Lecture notes: editing a minibinder against an IscR family regulator

The target is a DNA-binding IscR family transcriptional regulator from Actinomycetes.

Target sequence: MSATSRLTNAVHALCWLELAARRGRPRLTSAEIAASLASHPVQVRRDLAPLRRAGLVEVAGKGPGGGWSLTRPADAITLQEVSAALGESGPFALHPHLPNQECPVGAGIAPVLDEVYAAVQSAIDRELGRRTVADVLEQTVAPAASS

Starting binder sequence, the first template: GINMSEEDKAYLLYALAHNIDNVDEFASKSPRAKRVLKYLEAMGDEEFAEIDELANRVAKAMEEAQ

Backbone model:
Amino acid sequence: MSATSRLTNAVHALCWLELAARRGRPRLTSAEIAASLASHPVQVRRDLAPLRRAGLVEVAGKGPGGGWSLTRPADAITLQEVSAALGESGPFALHPHLPNQECPVGAGIAPVLDEVYAAVQSAIDRELGRRTVADVLEQTVAPAASS
Amino acid sequence: GINMSEEDKAYLLYALAHNIDNVDEFASKSPRAKRVLKYLEAMGDEEFAEIDELANRVAKAMEEAQ
């Protein structure tokens, strides 16, 4: 699960872009976003690149006022869309090699587990689809964050 | 600006398409990786987006040619 923090970092960046826009800063540079994440600007660009390719963010301008911005309202971007843009797959994989086909378990288990793993992925996607970037932002900055 | 060798350019495009998930770990792998990170650090956000788009287009074209 080497990429589990990518979704967190992406959502954090999108929330900051939205909050900054509400405060009159329509764009943030990767350096400004990295400061919020306590991260490296190149890492931020790397994390945002798939979001740009998916049309969730854009980059414009050079010098003052240039940087990254959302392409859609934060209340129209679900966490599932962010996860899909990052190309994340489910947490489980089948065998790395074909198991022994002369064994009834070896011959038959893969499609059974595929079905189980597809159901898990559907549940993940459904839960992430219930929240938007705006929802996360509102809960994050709410007084005495509710839990 | 900064001139890159053809090998450094190729490594940059490959790294953008495949490998930079942790920039500190990436830079520790070799002198070439460290140079490539320096080039990436010198870019602005818009230039990075352009290079990233190129890297992914090249990678996709290479996959389709197989």
């Amino acid at each position: 699960m080497s990429a589990t923090s990518r979704l967190t970092n992406a959502v954090h960046a999108l929330c900051w872009l939205e909050l900054a826009a509400r405060r009159g800063r329509p764009r943030l540079t990767s350096a400004e976003i990295a400061a919020s994440l306590a991260s490296h600007p190149v890492q931020v660009r790397r994390d945002l690149a798939p979001l740009r390719r998916a049309g969730l963010v854009e980059v414009a301008g050079k010098g003052p006022g240039g940087g990254w911005s959302l392409t859609r309202p934060a209340d129209a971007i679900t966490l599932q869309e962010v996860s899909a843009a990052l190309g994340e797959s489910g947490p489980f994989a089948l065998h790395p090699h074909l198991p022994n086909q002369e064994c009834p378990v070896g011959a038959g288990i893969a499609p059974v587990l595929d079905e189980v793993y597809a159901a898990v992925q559907s549940a993940i996607d459904r839960e992430l689809g219930r929240r938007t970037v705006a929802d996360v932002l509102e809960q994050t900055v709410a007084p005495a964050a509710s839990s | 600006g900064i001139n890159m060798s053809e090998e450094d350019k190729a490594y940059l495009l490959y790294a953008l398409a495949h490998n930079i998930d942790n920039v500190d770990e990436f830079a520790s792998k070799s002198p070439r990786a460290k140079r490539v990170l320096k080039y990436l650090e010198a870019m602005g956000d818009e230039e990075f987006a352009e290079i990233d788009e190129l890297a992914n287009r090249v990678a996709k074209a290479m996959e389709e040619a197989q």

Structures and binding effects alike were computed with a model, not measured, so every outcome below is a prediction.

1. The first candidate carried N22D/D52Y. In the template, binder N22, in a loop, only grazed target Q43, while binder D52, in helix 4, formed a salt bridge with target R53. Modeling suggested that, upon N22D/D52Y, the binder retained its affinity for the target, so the template stayed as it was. Y52 now lay against target A49 and P50, and neighboring binder E53 bridged to target R53 instead of R52. Perhaps the aromatic contact roughly repaid the lost charge pair.

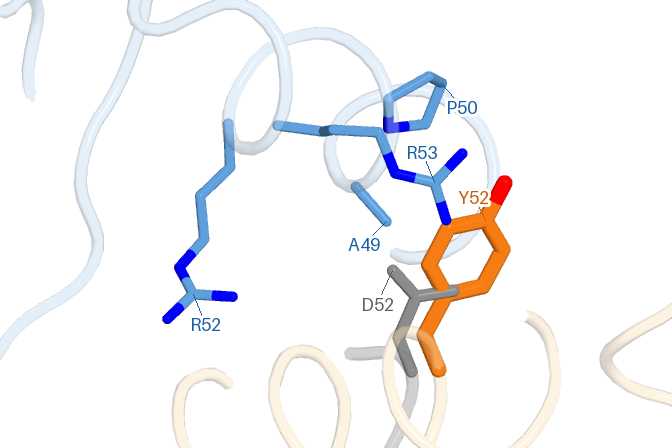
Close-up of D52Y, old side chain gray and new one orange, with target A49, P50, R52 and R53 in blue. Only one of the repeated predictions is pictured each time, with dashes for its possible hydrogen bonds; a bond that most other predictions lack is treated as absent in the text.

2. The next candidate carried E46R/A49E, both in helix 4. Binder E46 had only loose contact with target V59 to K62, and binder A49 sat against target R52. So, the E46R/A49E variant versus the template: the variant was predicted to bind weaker, and the template was kept. R46 reached target A60 and G61, and E49 gained a salt bridge with target R52. However, binder D45 lost its hydrogen bond to target W68, and N56 lost its contact with target R53. The larger side chains may have disturbed these neighbors.

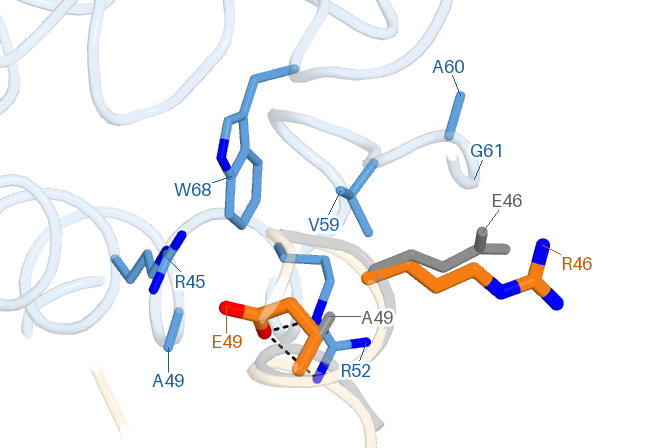
Close-up of A49E and E46R, with target R45, A49, R52, V59, A60, G61 and W68.

3. The next candidate carried L37F/D45N. Binder L37, in helix 3, rested on target V42. Binder D45, in helix 4, made hydrogen bonds to target S30 and W68 and a salt bridge with target R45. After L37F/D45N, the predicted affinity for the target was far lower, and the template was kept. The model gave no reliable placement for the variant, so its new contacts cannot be read. One likely factor is that asparagine is neutral and cannot replace the salt bridge to R45, though L37F may have contributed.

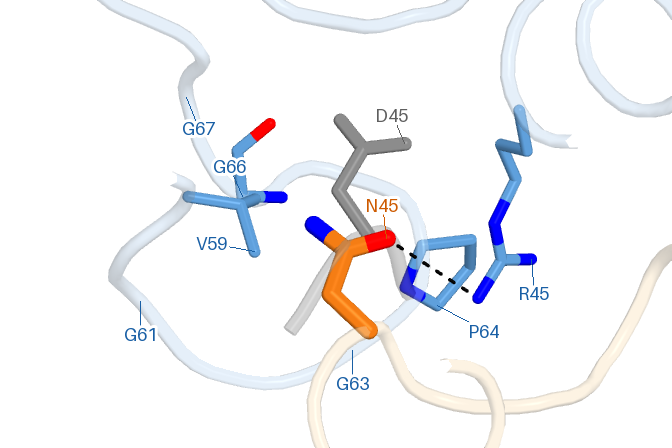
Close-up of D45N, with target R45, V59, G61, G63, P64, G66 and G67.

4. The next candidate carried L16Y/I20V. Binder L16, in helix 1, lightly touched target R46, and the backbone of binder I20, in a loop, hydrogen-bonded to the same arginine. With L16Y/I20V made, binding to the target was predicted to be poorer, and the template was kept. Y16 found no lasting contact, V20 kept only a light one, and the backbone bond from binder V23 to target Q43 also disappeared. Valine's smaller side chain probably offered less surface at this edge.

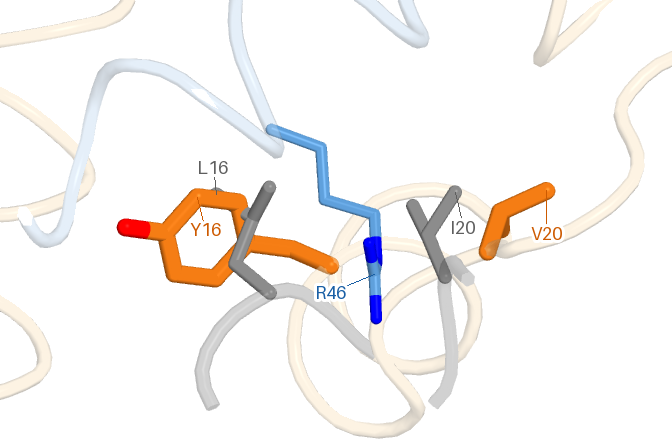
Close-up of I20V and L16Y, with target R46.

5. The next candidate carried I20L/E46A/N56Q. Binder I20 held target R46 through its backbone, E46 loosely touched target V59 to K62, and N56, in helix 4, lay against target R53. Here's the takeaway for I20L/E46A/N56Q: predicted binding improved, and all three edits entered the template. L20 kept the backbone bond and added side-chain contact with R46. A46 still touched V59 and G61 lightly, and Q56 stayed on R53. The extra contact from leucine may have helped, but the three edits were not separated.

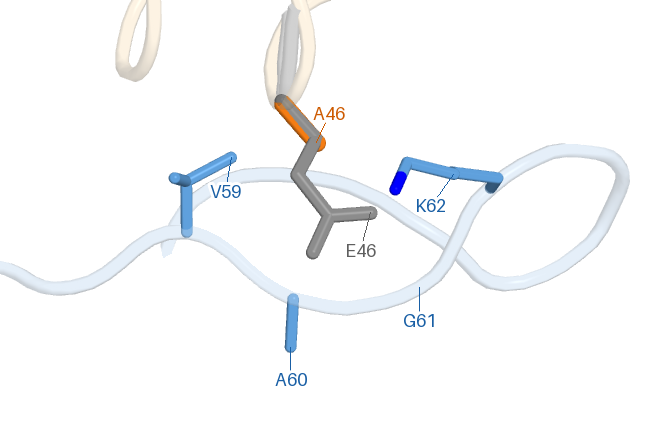
Close-up of E46A, with target V59, A60, G61 and K62.

6. The next candidate carried D21N/E41V. Binder D21, in a loop, made a backbone hydrogen bond to target Q43. Binder E41, in helix 3, hydrogen-bonded to target H40 and lay against H40 and V42. Swapped into the template, the D21N/E41V change was predicted to impair binding to the target, and the template was kept. N21 lost its bond to Q43, and V41 had only weak contact with H40, V42 and R45. Valine's side chain cannot hydrogen-bond, which probably explains the loss at H40.

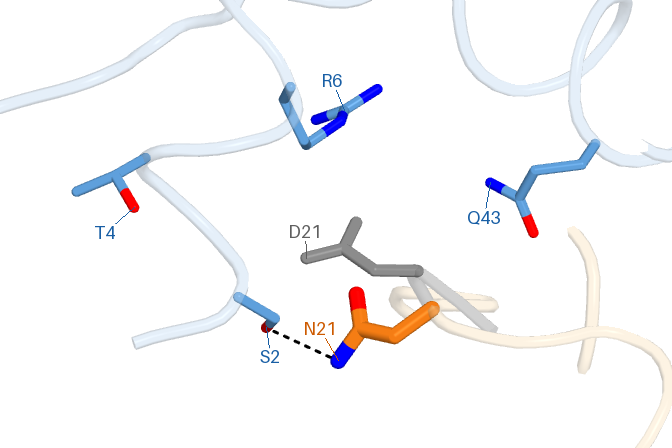
Close-up of D21N, with target S2, T4, R6 and Q43.

7. The next candidate carried N22D/D52Y again, now on the changed template. Binder N22 still grazed target Q43, and D52 still paired with target R53. Modeling suggested that, upon N22D/D52Y, the binder gained affinity for the target, and both edits entered the template. Y52 lay on target R46, A49 and P50, while binder E53 took over the salt bridge to R53 and A46 settled on target V59. The contact with R46 was absent in candidate 1, so the altered surroundings may have let tyrosine's broad ring cover more surface.

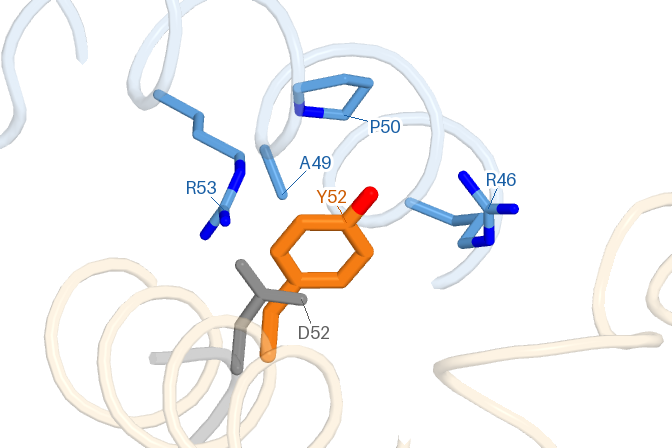
Close-up of D52Y, with target R46, A49, P50 and R53.

8. The next candidate carried D24E/Y52D. Binder D24, in helix 2, had no lasting target contact, while Y52 covered target R46, A49 and P50. So, the D24E/Y52D variant versus the template: they were predicted to bind about the same, and the template was kept. D52 recovered the salt bridge to target R53, and E24 grazed target H40. Binder D21 lost a salt bridge to R46, and A46 lost its hold on V59. Charge pairing probably offset the lost ring contact, so tyrosine's advantage at 52 looked modest here.

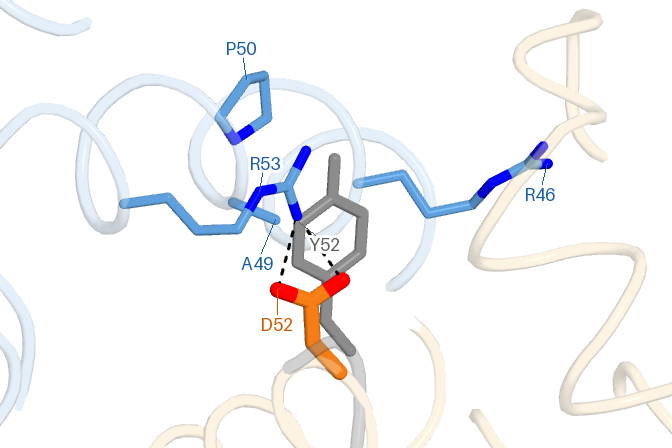
Close-up of Y52D, with target R46, A49, P50 and R53.

9. The next candidate carried L16F/D21G/F48Y. Binder L16 lightly touched target R46, D21 bridged to R46 and bonded to Q43 through its backbone, and F48, in helix 4, lay against target R45 and R46. After L16F/D21G/F48Y, the predicted affinity for the target was lower, and the template was kept. Y48 preserved the contacts of F48, and G21 made backbone bonds to Q43 and R46. F16 had no steady partner, and Y52 left R46. Glycine has no charged side chain, so losing the bridge to R46 is a plausible cause.

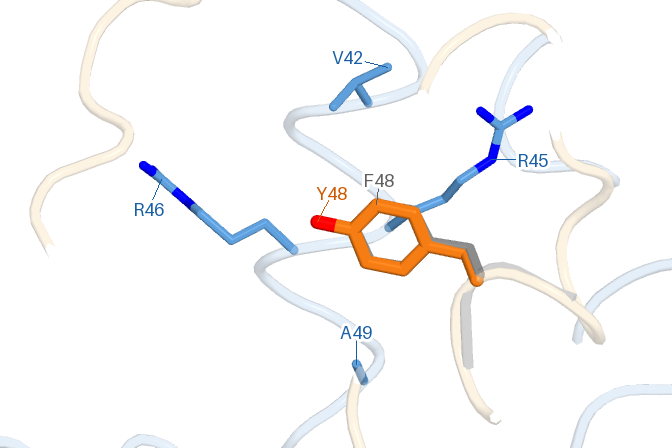
Close-up of F48Y, with target V42, R45, R46 and A49.

10. The next candidate carried L16F/L20V/D45S. Binder L16 brushed target R46, L20 held it by backbone bond and side-chain contact, and D45 engaged target S30, R45 and W68. With L16F/L20V/D45S made, binding to the target was predicted to be much poorer, and the template was kept. No trustworthy pose came out, so the new contacts are unknown. Serine is short and uncharged, and probably could not replace D45's salt bridge, but the shares of the three edits cannot be told apart.

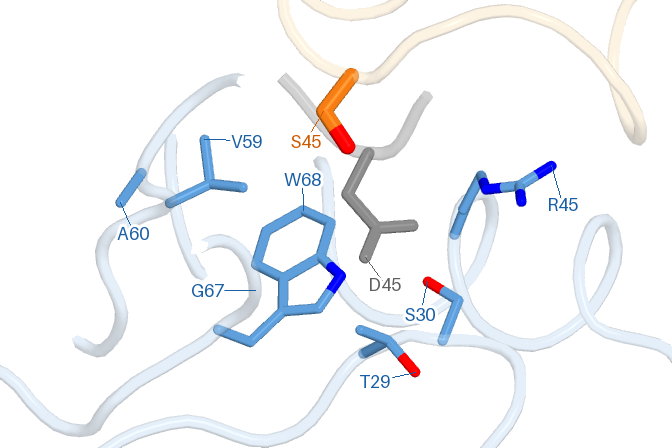
Close-up of D45S, the variant laid onto the earlier design's pose, with target T29, S30, R45, V59, A60, G67 and W68.

11. The next candidate carried L20F/E41P. Binder L20 held target R46, and E41 hydrogen-bonded to target H40 while lying against H40 and V42. Here's the takeaway for L20F/E41P: predicted binding deteriorated severely, and the template was kept. Again the model could not place the variant dependably. Proline tends to disrupt helices, and E41 lies in helix 3, so damage to the binder's own fold is a reasonable suspicion. The effect of L20F remains unresolved.

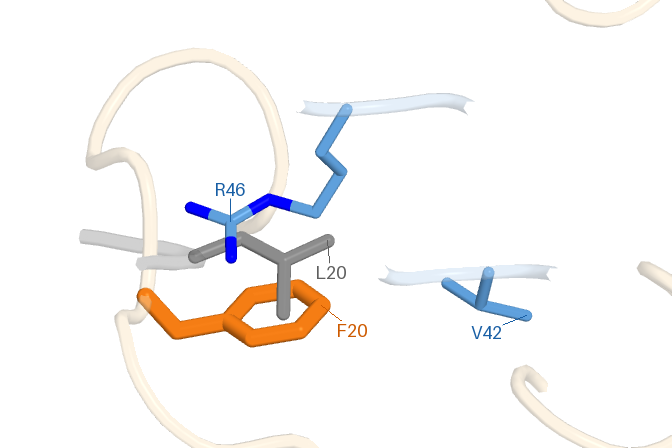
Close-up of L20F, with target V42 and R46.

12. The next candidate carried L20I/M43F/Y52K. Binder L20 held target R46, M43, in a loop, made a backbone bond to target R45, and Y52 covered R46, A49 and P50. Swapped into the template, the L20I/M43F/Y52K change was predicted to impair binding to the target severely, and the template was kept. I20 shifted to target V42 and lost R46, F43 kept its backbone bond, and K52 found no steady contact. Positive lysine was probably unwelcome beside the target's arginines, though L20I may also have cost binding.

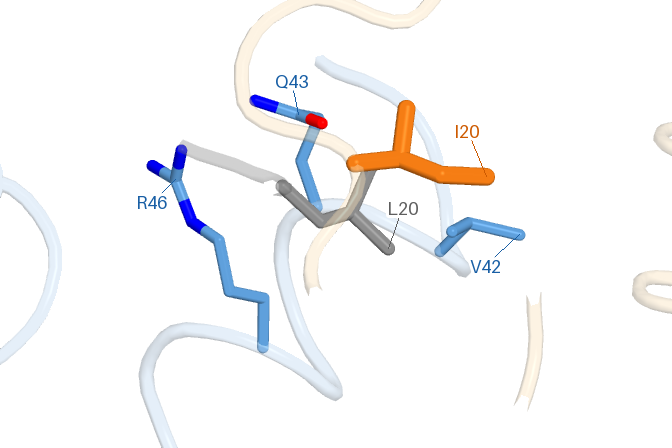
Close-up of L20I, with target V42, Q43 and R46.

13. The next candidate carried I2V/L37S/Y52E. Binder I2, in a loop, touched nothing steadily, L37 rested on target V42, and Y52 covered target R46, A49 and P50. Modeling suggested that, upon I2V/L37S/Y52E, the binder lost much of its affinity for the target, and the template was kept. V2 and S37 had no steady contact, while E52 touched A49 and bridged to R53. Binder D21 lost its links to Q43 and R46. Serine is small and polar, so the lost greasy contact at V42 probably mattered.

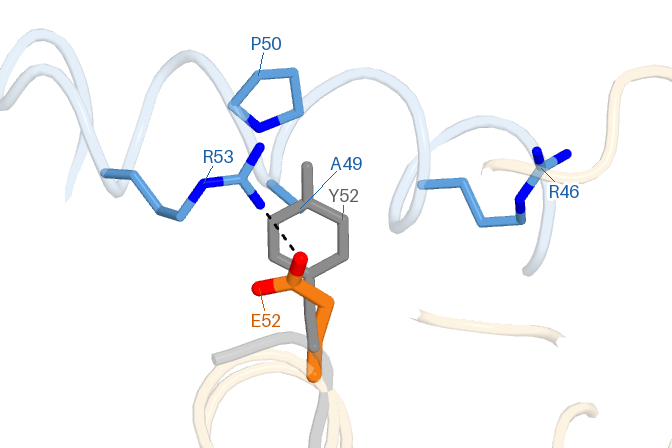
Close-up of Y52E, with target R46, A49, P50 and R53.

14. The next candidate carried D21W/D45Q. Binder D21 bridged to target R46 and bonded to Q43 through its backbone, and D45 bridged to target R45 and hydrogen-bonded to S30 and W68. So, the D21W/D45Q variant versus the template: the variant was predicted to bind far weaker, and the template was kept. The predicted pose was too uncertain to read contacts from. Both edits removed a negative charge that faced an arginine, which probably hurt, but their separate costs are unknown.

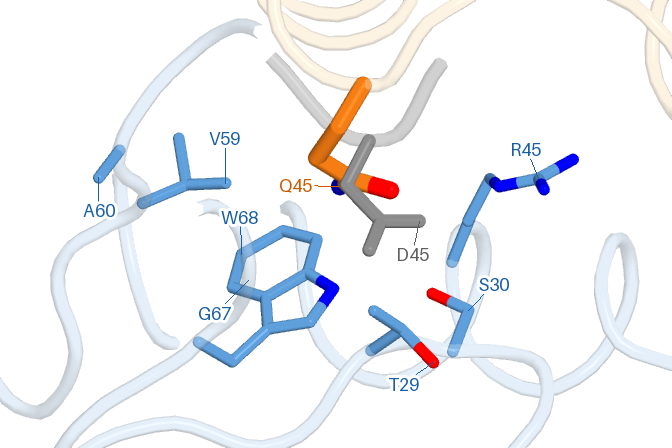
Close-up of D45Q, the variant laid onto the earlier design's pose, with target T29, S30, R45, V59, A60, G67 and W68.

15. The next candidate carried D21Y/D45N, at the same two positions, with the same starting contacts. After D21Y/D45N, the predicted affinity for the target was far lower, and the template was kept. This time contacts were visible. Y21 lay against target R6 and Q43, and N45 hydrogen-bonded to S30 and the backbone of G66 while touching V59 and W68. Neither residue kept its salt bridge. New polar and aromatic contacts apparently did not make up for the two lost charges.

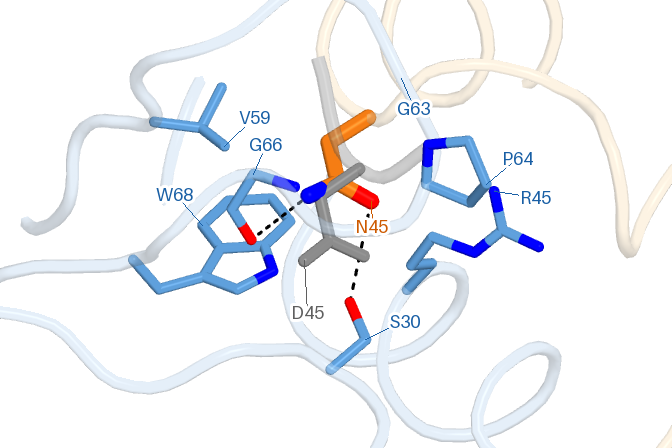
Close-up of D45N, with target S30, R45, V59, G63, P64, G66 and W68.

16. The next candidate carried N19E/L40F. Binder N19, at the end of helix 1, had no steady target contact. Binder L40, in helix 3, rested on target V42 and made a backbone bond to R45. With N19E/L40F made, binding to the target was predicted to be better, and both edits entered the template. F40 kept both contacts, E19 touched nothing steadily, and binder D21 gained a backbone bond and a salt bridge to target R6. Phenylalanine's larger surface may suit V42, but the contacts do not show which edit helped.

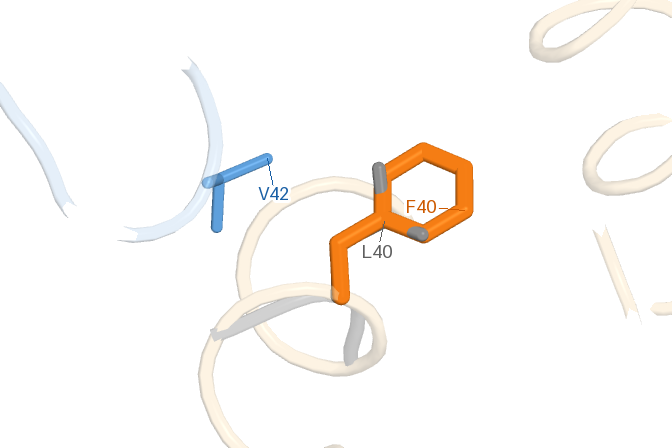
Close-up of L40F, with target V42.

17. The next candidate carried L20R/D21E. Binder L20 held target R46, and D21 bridged to both R6 and R46, with backbone bonds to R6 and Q43. Here's the takeaway for L20R/D21E: predicted binding deteriorated, and the template was kept. R20 came near target R6, E21 kept only a backbone bond, now to R46, and Y52 left R46. Two positive charges repel, so R20 was probably a poor neighbor for R6. E21 kept the negative charge but not the bridges.

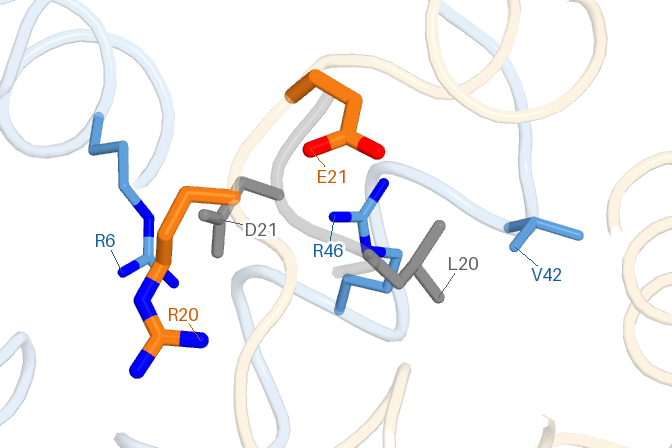
Close-up of D21E and L20R, with target R6, V42 and R46.

18. The next candidate carried L16H/D22A/V23F. Binder L16 brushed target R46, D22 grazed Q43, and V23, in helix 2, lay against target H40, V42 and Q43 with a backbone bond to Q43. Swapped into the template, the L16H/D22A/V23F change was predicted to impair binding to the target severely, and the template was kept. The variant had no dependable pose. Phenylalanine is much bulkier than valine and may not have fitted at 23, but nothing isolates it from the other two edits.

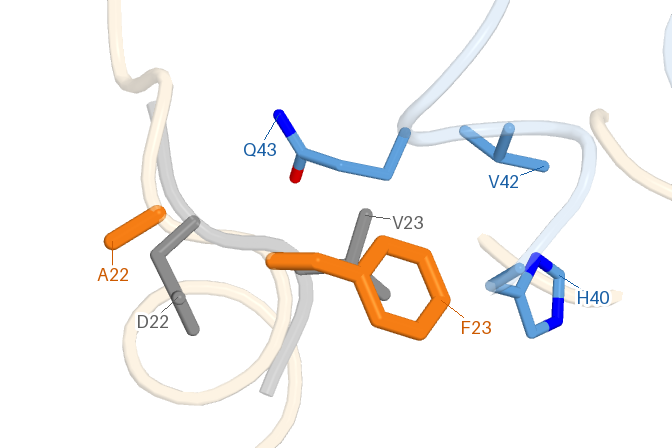
Close-up of V23F and D22A, with target H40, V42 and Q43.

19. The next candidate carried Y52D/Q56R. Binder Y52 covered target R46, A49 and P50, and Q56 lay against target R53. Modeling suggested that, upon Y52D/Q56R, the binder lost much of its affinity for the target, and the template was kept. D52 bridged to R53, but R56 sat close to that same arginine, and binder D21 lost its bonds to R6 and its bridge to R46. Since Y52D with D24E had cost little in candidate 8, like-charge repulsion from R56 is a plausible cause.

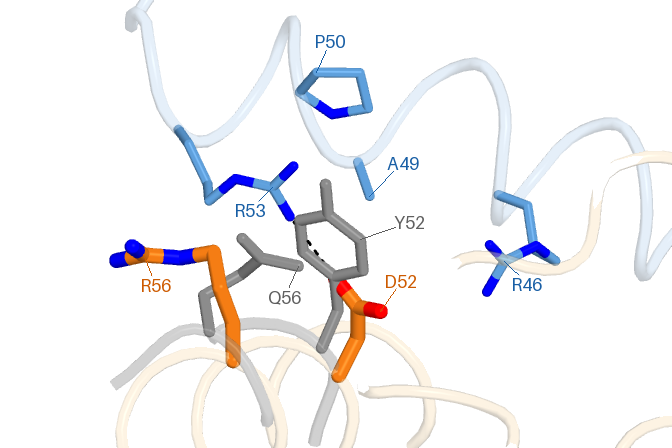
Close-up of Y52D and Q56R, with target R46, A49, P50 and R53.

The overall best was the template left by candidate 16, predicted to bind far better than the starting design. It carries N19E, I20L, N22D, L40F, E46A, D52Y and N56Q.

Final binder sequence: GINMSEEDKAYLLYALAHELDDVDEFASKSPRAKRVLKYFEAMGDAEFAEIYELAQRVAKAMEEAQ

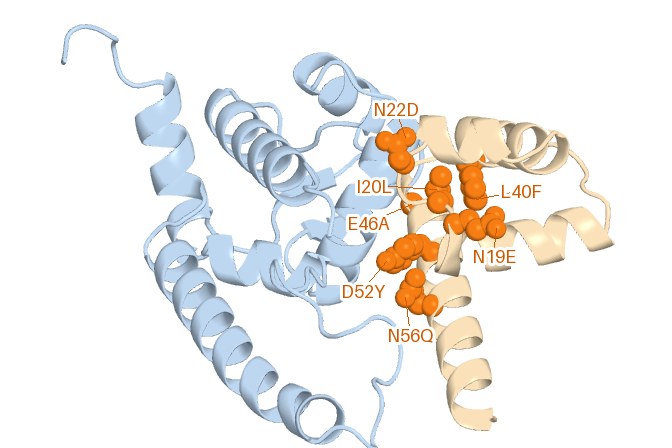
The whole final complex, target pale blue and binder pale orange, with the side chains that differ from the start as orange spheres.

What this target wants from a binder

The predictions favor negative charge facing the target's arginines. Binder D45 is the clearest case: asparagine, serine and glutamine there all came with large predicted losses, though always alongside other edits. D21 is similar, since every replacement tried, even glutamate, accompanied a loss. E41 is best kept for its bond to target H40, and proline there is a risk to the helix.

Around target V42, the predictions favor hydrophobic side chains of suitable size: valine at 23, leucine at 37 and, with less certainty, phenylalanine at 40. At 20, leucine beside target R46 looks best, as valine, isoleucine, phenylalanine and arginine all appeared in weaker candidates. At 52, tyrosine is favored over lysine and glutamate, but aspartate came close once, so its lead is uncertain. Small alanines at 46 and 49 suit the tight helix 4 face, and neutral glutamine at 56 seems safer than arginine.

Above all, the predictions advise against adding positive charge near target R6, R46 and R53, and against giving up an established salt bridge for a neutral contact.